The binder covers a mostly hydrophobic stretch of a bacterial PilZ domain-containing protein, running from an exposed strand edge, across neighbouring strands and loops, to a short helix. It meets this surface with two helices and a short strand between them.

Target: MRRTSLTGSERRTTQRFSMRLPLTVRWTTGAAVGETSTESRDVSSRGVYFFLSKDVKEGSPVEILLTLPNEITLAGPVRVRCLGRVQRTEPREEGAVGVVAAIERYEFLRSEE

Starting binder: PSEEEISELQQKIFMVLQLIFEVQEARREGNTRISRRRMAKILYLFSKLAKLLERLAEEEEEQ

In silico complex, binder last:
């Protein structure tokens, strides 16, 4: 039986939260850059699951601008830059693609221009 | 307003203030980088607040 619970201290501290947060996602495909607005399905301190309308190559660098909206913070939007890579993709209905990005760095963005 | 409603509002305000404090503390370190531990806490607090607001919106629709 290979049913293994990942209970190491690093694994136990990585909780995924089901939240639909507005995202602006940029990725590279060779020399070209893709960019779109989308939403998360879940987020954690190590990764983000989001949706695209086209496929993306695993391992591609991604930059995600995640917004914690004012509607929820009640104290202004909070913008976070997430730098990482596509870890895997999965097909979804109607040509949608679910993308799991592993995030290597989170950086706080200033709230203004 | 009931005691339960007042308590729930106070918890919501406290959670928002905690979120603001965590964000401001990250900025004061002179480093834009957010540690994984701090990001986990921000996401936790944000998720709790989001669920509360979603519940309140659902109750409003049923009225």
């Amino acid at each position: 039986m290979r049913r293994t619970s990942l209970t190491g201290s690093e694994r136990r501290t990585t909780q995924r939260f089901s939240m639909r947060l507005p995202l602006t996602v940029r990725w590279t495909t060779g020399a070209a850059v893709g960019e779109t607005s989308t939403e998360s399905r879940d987020v954690s301190s190590r990764g983000v699951y989001f949706f695209l309308s086209k496929d993306v190559k695993e391992g591609s660098p991604v930059e995600i601008l995640l917004t914690l909206p004012n509607e929820i913070t009640l104290a202004g939007p909070v913008r976070v830059r997430c730098l990482g890579r596509v870890q895997r993709t999965e097909p979804r209905e109607e040509g949608a693609v679910g993308v799991v990005a592993a995030i290597e760095r989170y950086e706080f963005l200033r709230s203004e221009e | 307003p009931s005691e339960e409603e007042i308590s729930e509002l106070q918890q919501k305000i406290f959670m928002v203030l905690q979120l603001i404090f965590e964000v401001q503390e990250a900025r004061r370190e002179g480093n834009t980088r957010i540690s994984r531990r701090r990001m986990a806490k921000i996401l936790y607090l944000f998720s709790k607040l989001a669920k509360l607001l979603e519940r309140l919106a659902e109750e409003e629709e049923e009225q």

The binder's first helix lies against target T73, A75, V78 and F108, and its strand pairs with target Y106 and F108. Its second helix runs from target S45 and R46, past F17 and M19, to I72. All structures and binding outcomes here are computed by a predictive model, not measured. Substitutions are always in the binder, and each mutant is made from and compared with the incumbent, the best design so far.

V16M, R36M and I42P on the target: probable severe impairment. The mutant has no reliable pose. Binder R36 normally hydrogen-bonds to the backbone of target S45 and I103, which a methionine side chain cannot do, while V16 and I42 only graze the target. Proline may also break the second helix, so the blame cannot be assigned.

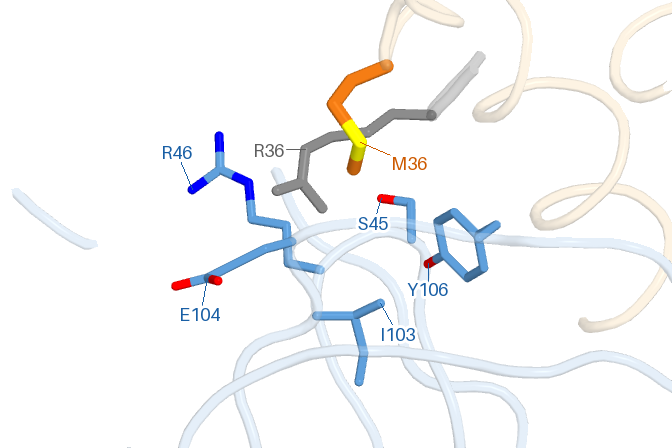
R36M beside target S45, R46 and I103, with the old side chain gray, the new one orange and target residues blue. Only one of the repeated predictions is pictured each time, with dashes for its possible hydrogen bonds; some don't hold up in repeat predictions, and the text doesn't count them.

In this model, T32R, L43H and S47L appear to leave the binder far worse at binding the target. No dependable pose emerges. In the incumbent, T32 pairs with the backbone of target F108, L43 packs against target F17, V43 and S44, and S47 sits against target F17 and M19. A polar histidine and a bulkier leucine side by side plausibly spoil that patch.

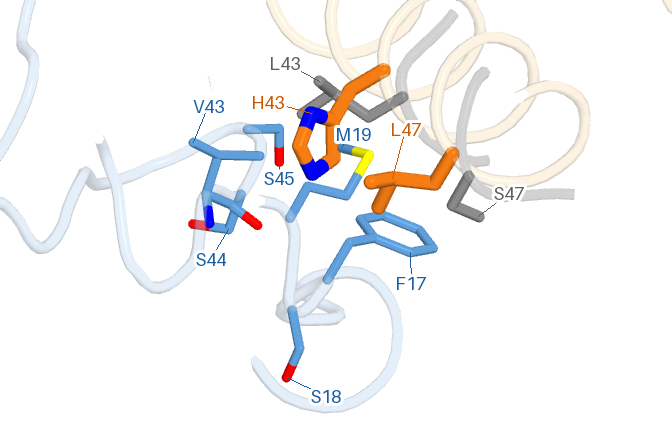
L43H and S47L laid onto the incumbent's pose, near target F17, M19, V43 and S44.

Of the two, the incumbent and the mutant with A40V and A50S, the better predicted binder is the incumbent. Binder A40 skims target F17 and S45, and binder A50 rests on target I72. Valine adds bulk, serine adds polarity, and both favor helices less than alanine, but with the mutant's pose uncertain these remain guesses.

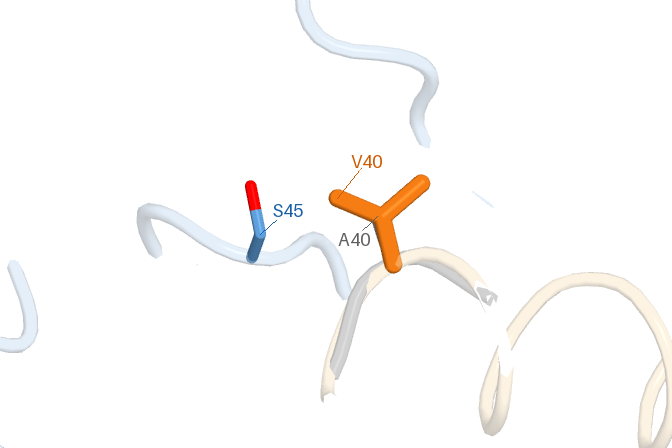
A40V beside target S45.

When it comes to V16P, R33L and M39S, predicted binding gets much worse. The model cannot place the mutant with confidence. Binder M39 reaches target S45, V80 and Y106, a span that serine is too short to fill, and R33 lies against target R105. A proline in the first helix could equally explain the loss.

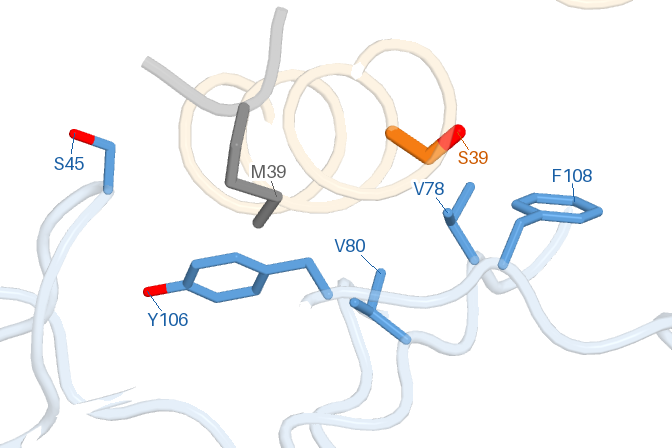
M39S laid onto the incumbent's pose, near target S45, V80 and Y106.

Upon R36Q, L43I and L49A, the complex is expected to form less readily. Again there is no trustworthy pose. Glutamine shortens the binder's reach toward the backbone of target S45 and I103, isoleucine changes the shape presented to target F17 and V43, and alanine offers target I72 less surface. Any of these could contribute.

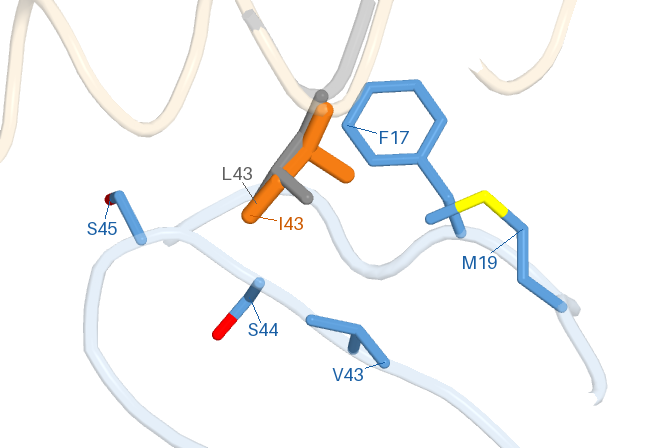
L43I among target F17, M19, V43 and S44.

Carrying L19E, R33V and R36Y, the binder is predicted to be about as strong as the incumbent. Binder Y36 packs against target S45, R46 and Y106 and hydrogen-bonds to the backbone of I103 and E104, so tyrosine seems able to stand in for arginine. Binder V33 still touches target R105 and adds E107, while E19 gives up target T73.

The pose shifts, bringing binder Q10 onto target L74 and binder L17 onto target T73 and F108, while binder I34 and M39 lose target V80. The gains and losses may cancel.

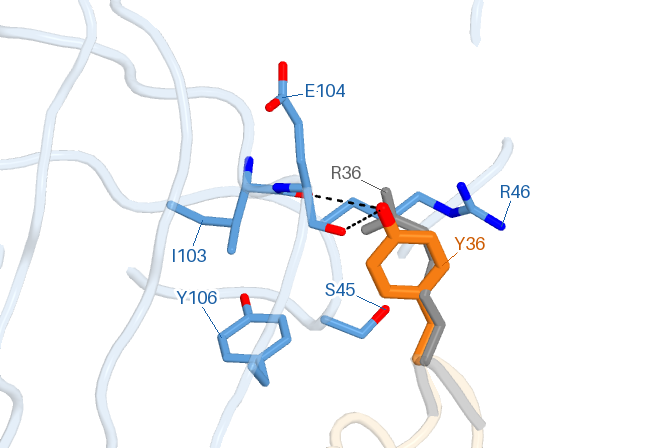
R36Y beside target S45, R46, I103, E104 and Y106.

R33Q and S47A on the target: probable wash. Binder Q33 lies against target R105 as the arginine did, and removing the like charge brings no evident benefit. Binder A47 keeps the contacts with target F17 and M19, suggesting that the serine hydroxyl is dispensable.

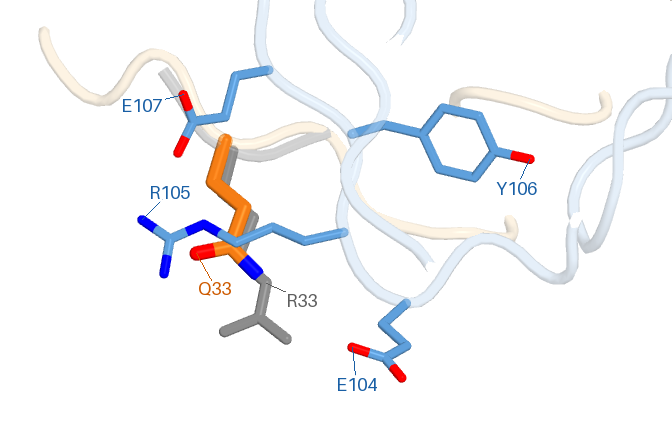
R33Q beside target R105 and E107.

In this model, T32Y and I34W appear to leave the binder worse at binding the target. Binder T32 and I34 had made backbone hydrogen bonds with target F108 and Y106, and both bonds disappear. Y32 moves onto target E104 and R105, and W34 finds no lasting contact where isoleucine had packed against target V80, Y106, E107 and F108. The large rings probably cannot be accommodated with the strands paired.

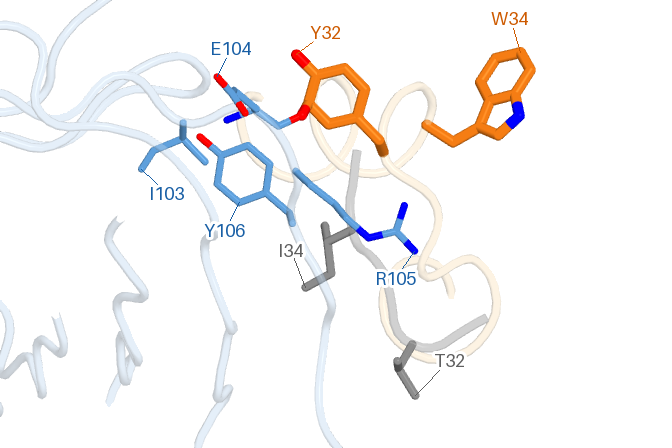
I34W and T32Y near target E104, R105 and Y106, with the old binder laid onto the new pose.

Between the incumbent and the mutant with L19S and R33L, neither is the better predicted binder. Binder L33 keeps target R105, and S19 lets go of target T73. The pose shifts as it did with L19E, with binder Q10 and L17 gaining the same contacts, while binder F46 loses target M19 and P69 and binder A50 loses target I72. R33L is tolerated here, which points to V16P or M39S as the earlier problem.

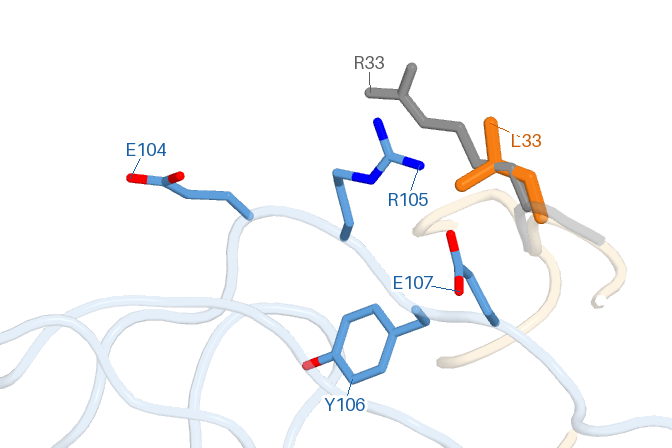
R33L beside target R105 and E107.

With L19F, R36L and A50V, computed binding gets much worse. No credible pose remains. Leucine, like methionine, cannot make binder R36's hydrogen bonds to the target backbone. The larger side chains at binder positions 19 and 50 may also crowd target T73 and I72.

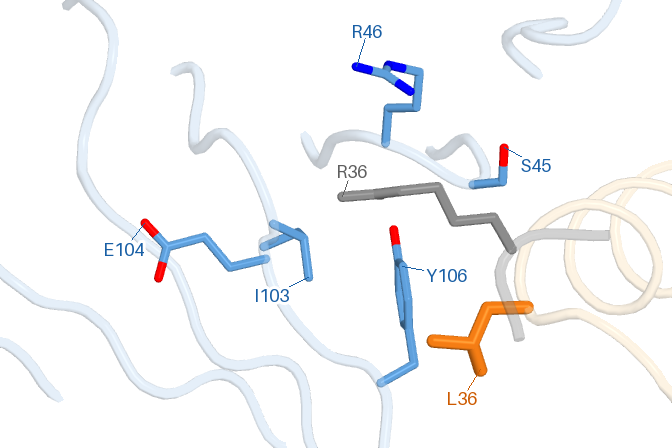
R36L laid onto the incumbent's pose, near target S45, R46 and I103.

Upon F46T and L49I, the complex is expected to form more readily. Binder F46 had touched target M19, L21, L68, P69, I72 and T73, whereas T46 touches only M19 and I72. Binder I49 keeps target I72, binder A50 loses it, and binder L43 gains target M19. Removing the ring may let the helix seat better, although the contacts alone do not explain the gain. Both substitutions are carried forward in the new incumbent.

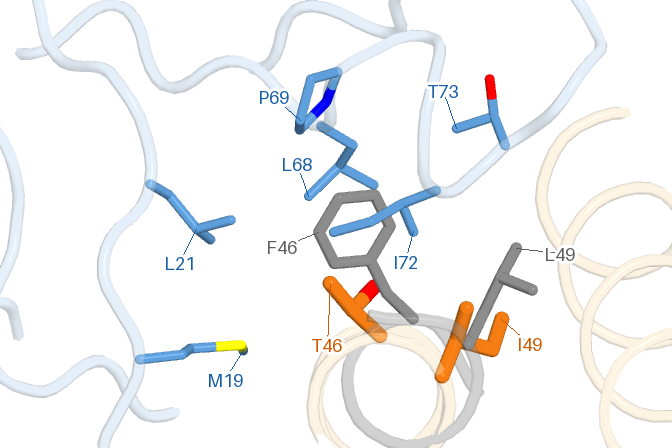
F46T and L49I near target M19, L68, I72 and T73.

Carrying R37D and L43F, the binder is predicted to be far weaker than the incumbent. Its pose is unresolved. Binder R37 has no persistent target contact, whereas L43 sits among target F17, M19, V43 and S44. A ring that fits this site poorly is the more direct explanation, though the charge reversal may matter too.

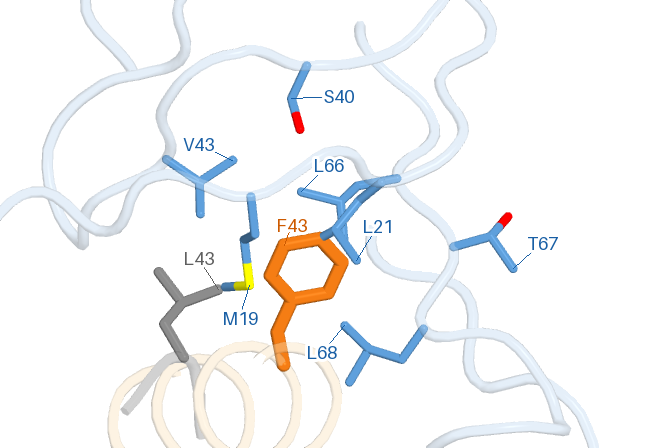
L43F laid onto the incumbent's pose, near target M19, L21, V43 and L68.

I34N and L43Q on the target: probable severe impairment. The model settles on no pose. Both substitutions put polar amides where the binder had hydrophobic packing, I34 against target Y106 and F108 and L43 against target F17, M19 and V43. Burying amides without hydrogen-bond partners would be costly at either site.

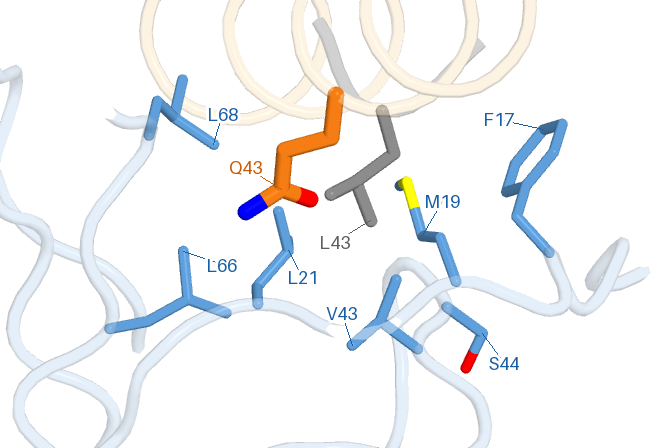
L43Q laid onto the incumbent's pose, near target F17, M19, V43 and S44.

In this model, A26Q, T32V and L53K appear to leave the binder better at binding the target. Binder V32 preserves the backbone bond with target F108, as suits a strand-favoring residue shaped like threonine. Binder K53 packs against target E71, which leucine only brushed, and brings a complementary charge. Binder Q26 gives up alanine's contact with target F108.

The pose also shifts. Binder V16, L19 and I20 lose target L74, T73 and A75 respectively, while binder Q10 hydrogen-bonds to the backbone of target E71 and I72 and packs against L74. No single substitution can be credited, and all three pass into the new incumbent.

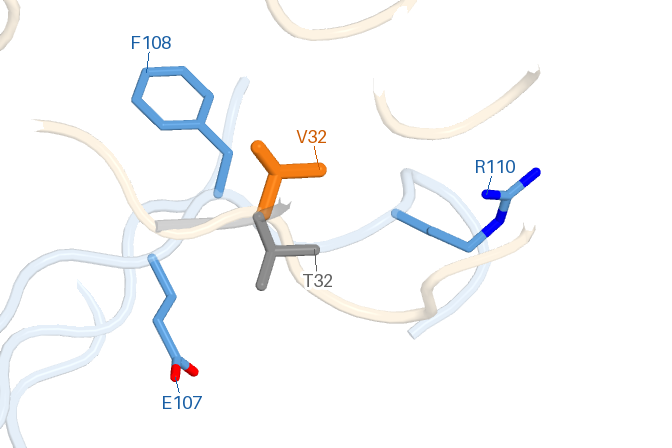
T32V beside target E107, F108 and R110.

Of the incumbent and the mutant with Q10V and F21L, the better predicted binder is the incumbent, by a wide margin. Binder V10 loses glutamine's hydrogen bonds and its packing against target L74, and L21 loses phenylalanine's light touch on target V78. Binder F14 and L17 also lose contacts, while I13, I20 and V23 pick up others. Q10 may be what holds the first helix in position, though it is not changed alone.

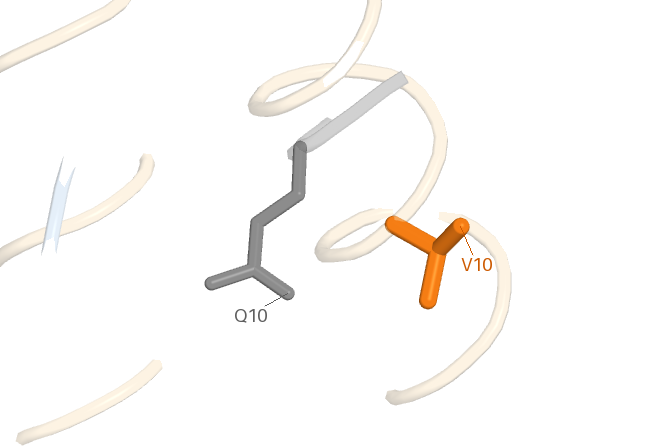
Q10V with the old binder laid onto the new pose and no target residue close enough to be drawn.

When it comes to E29Q, I42L and T46A, predicted binding gets worse. Binder position 29 remains marginal to target R110, and A46 still touches target M19 and I72. The clearest local change is that L42 loses isoleucine's contact with target F108. Binder F14 and L17 also lose target A75 and T73, so the cost may extend to the first helix.

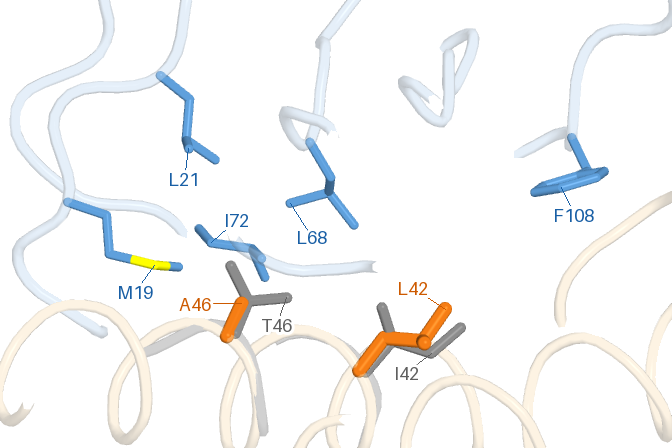
T46A and I42L near target M19, I72 and F108.

Upon N31S and I34V, the complex is expected to form more readily. Binder S31 keeps target L109 but loses asparagine's hydrogen bond with target E107. Binder V34 retains the backbone bond with target Y106 and packs against F108 alone. Binder G30 gains a backbone bond with target R110, and binder F21 and M39 gain target V78 and F108 respectively. The smaller side chains may allow the strand pairing to extend, and both are kept in the new incumbent.

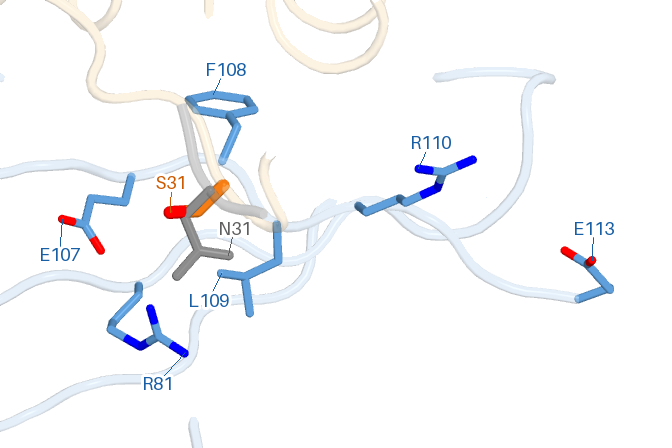
N31S beside target E107, L109 and R110.

Carrying V32M and L43Y, the binder is predicted to be far weaker than the incumbent. No convincing pose is found. Tyrosine brings a ring and a hydroxyl to leucine's site among target F17, M19 and V43, and methionine is less suited than valine to the strand that pairs with target F108. Either could be responsible.

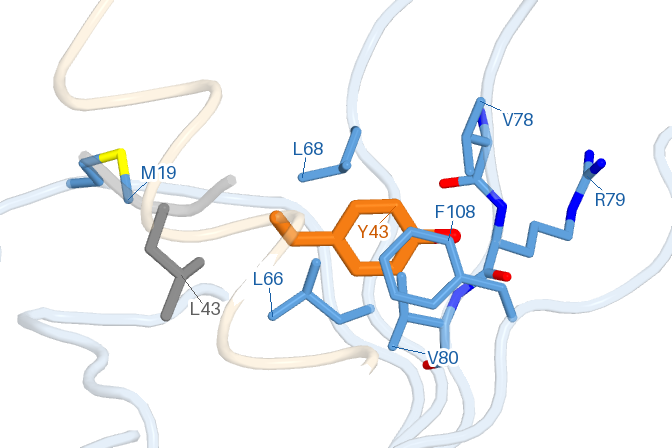
L43Y laid onto the incumbent's pose, near target M19, L68 and V80.

The best design overall carries A26Q, N31S, T32V, I34V, F46T, L49I and L53K. It is predicted to bind far better than the starting binder, with a confidently modelled interface.

Final binder: PSEEEISELQQKIFMVLQLIFEVQEQRREGSVRVSRRRMAKILYLTSKIAKLKERLAEEEEEQ

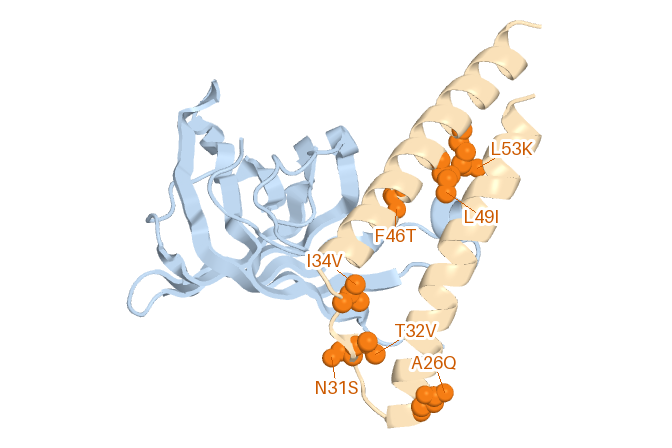
The final complex, with the target pale blue, the binder pale orange and side chains that differ from the start as orange spheres.

The predictions favor a binder that pairs its backbone with target Y106, F108 and R110, using compact, branched side chains such as valine at binder positions 32 and 34. Binder L17, I20, M39 and I42 gather around target F108, and binder E25 forms a salt bridge with target R110. On either side, the favored designs hydrogen-bond to the target's backbone through binder Q10 and R36, with tyrosine a possible alternative at 36.

Target F17, M19 and V43 appear to want leucine at binder position 43, since every mutant replacing it fares worse, although each carries other substitutions. Beside it, the model favors serine or alanine at binder position 47, threonine at 46 and isoleucine at 49 against target I72, and lysine at 53 by target E71. Binder position 33 tolerates varied side chains, and 19 tolerates polar ones. The predictions argue against prolines in the helices, bulky residues at binder positions 32 and 34, polar ones at 34, 39 and 43, and side chains at 10 and 36 that cannot donate a hydrogen bond.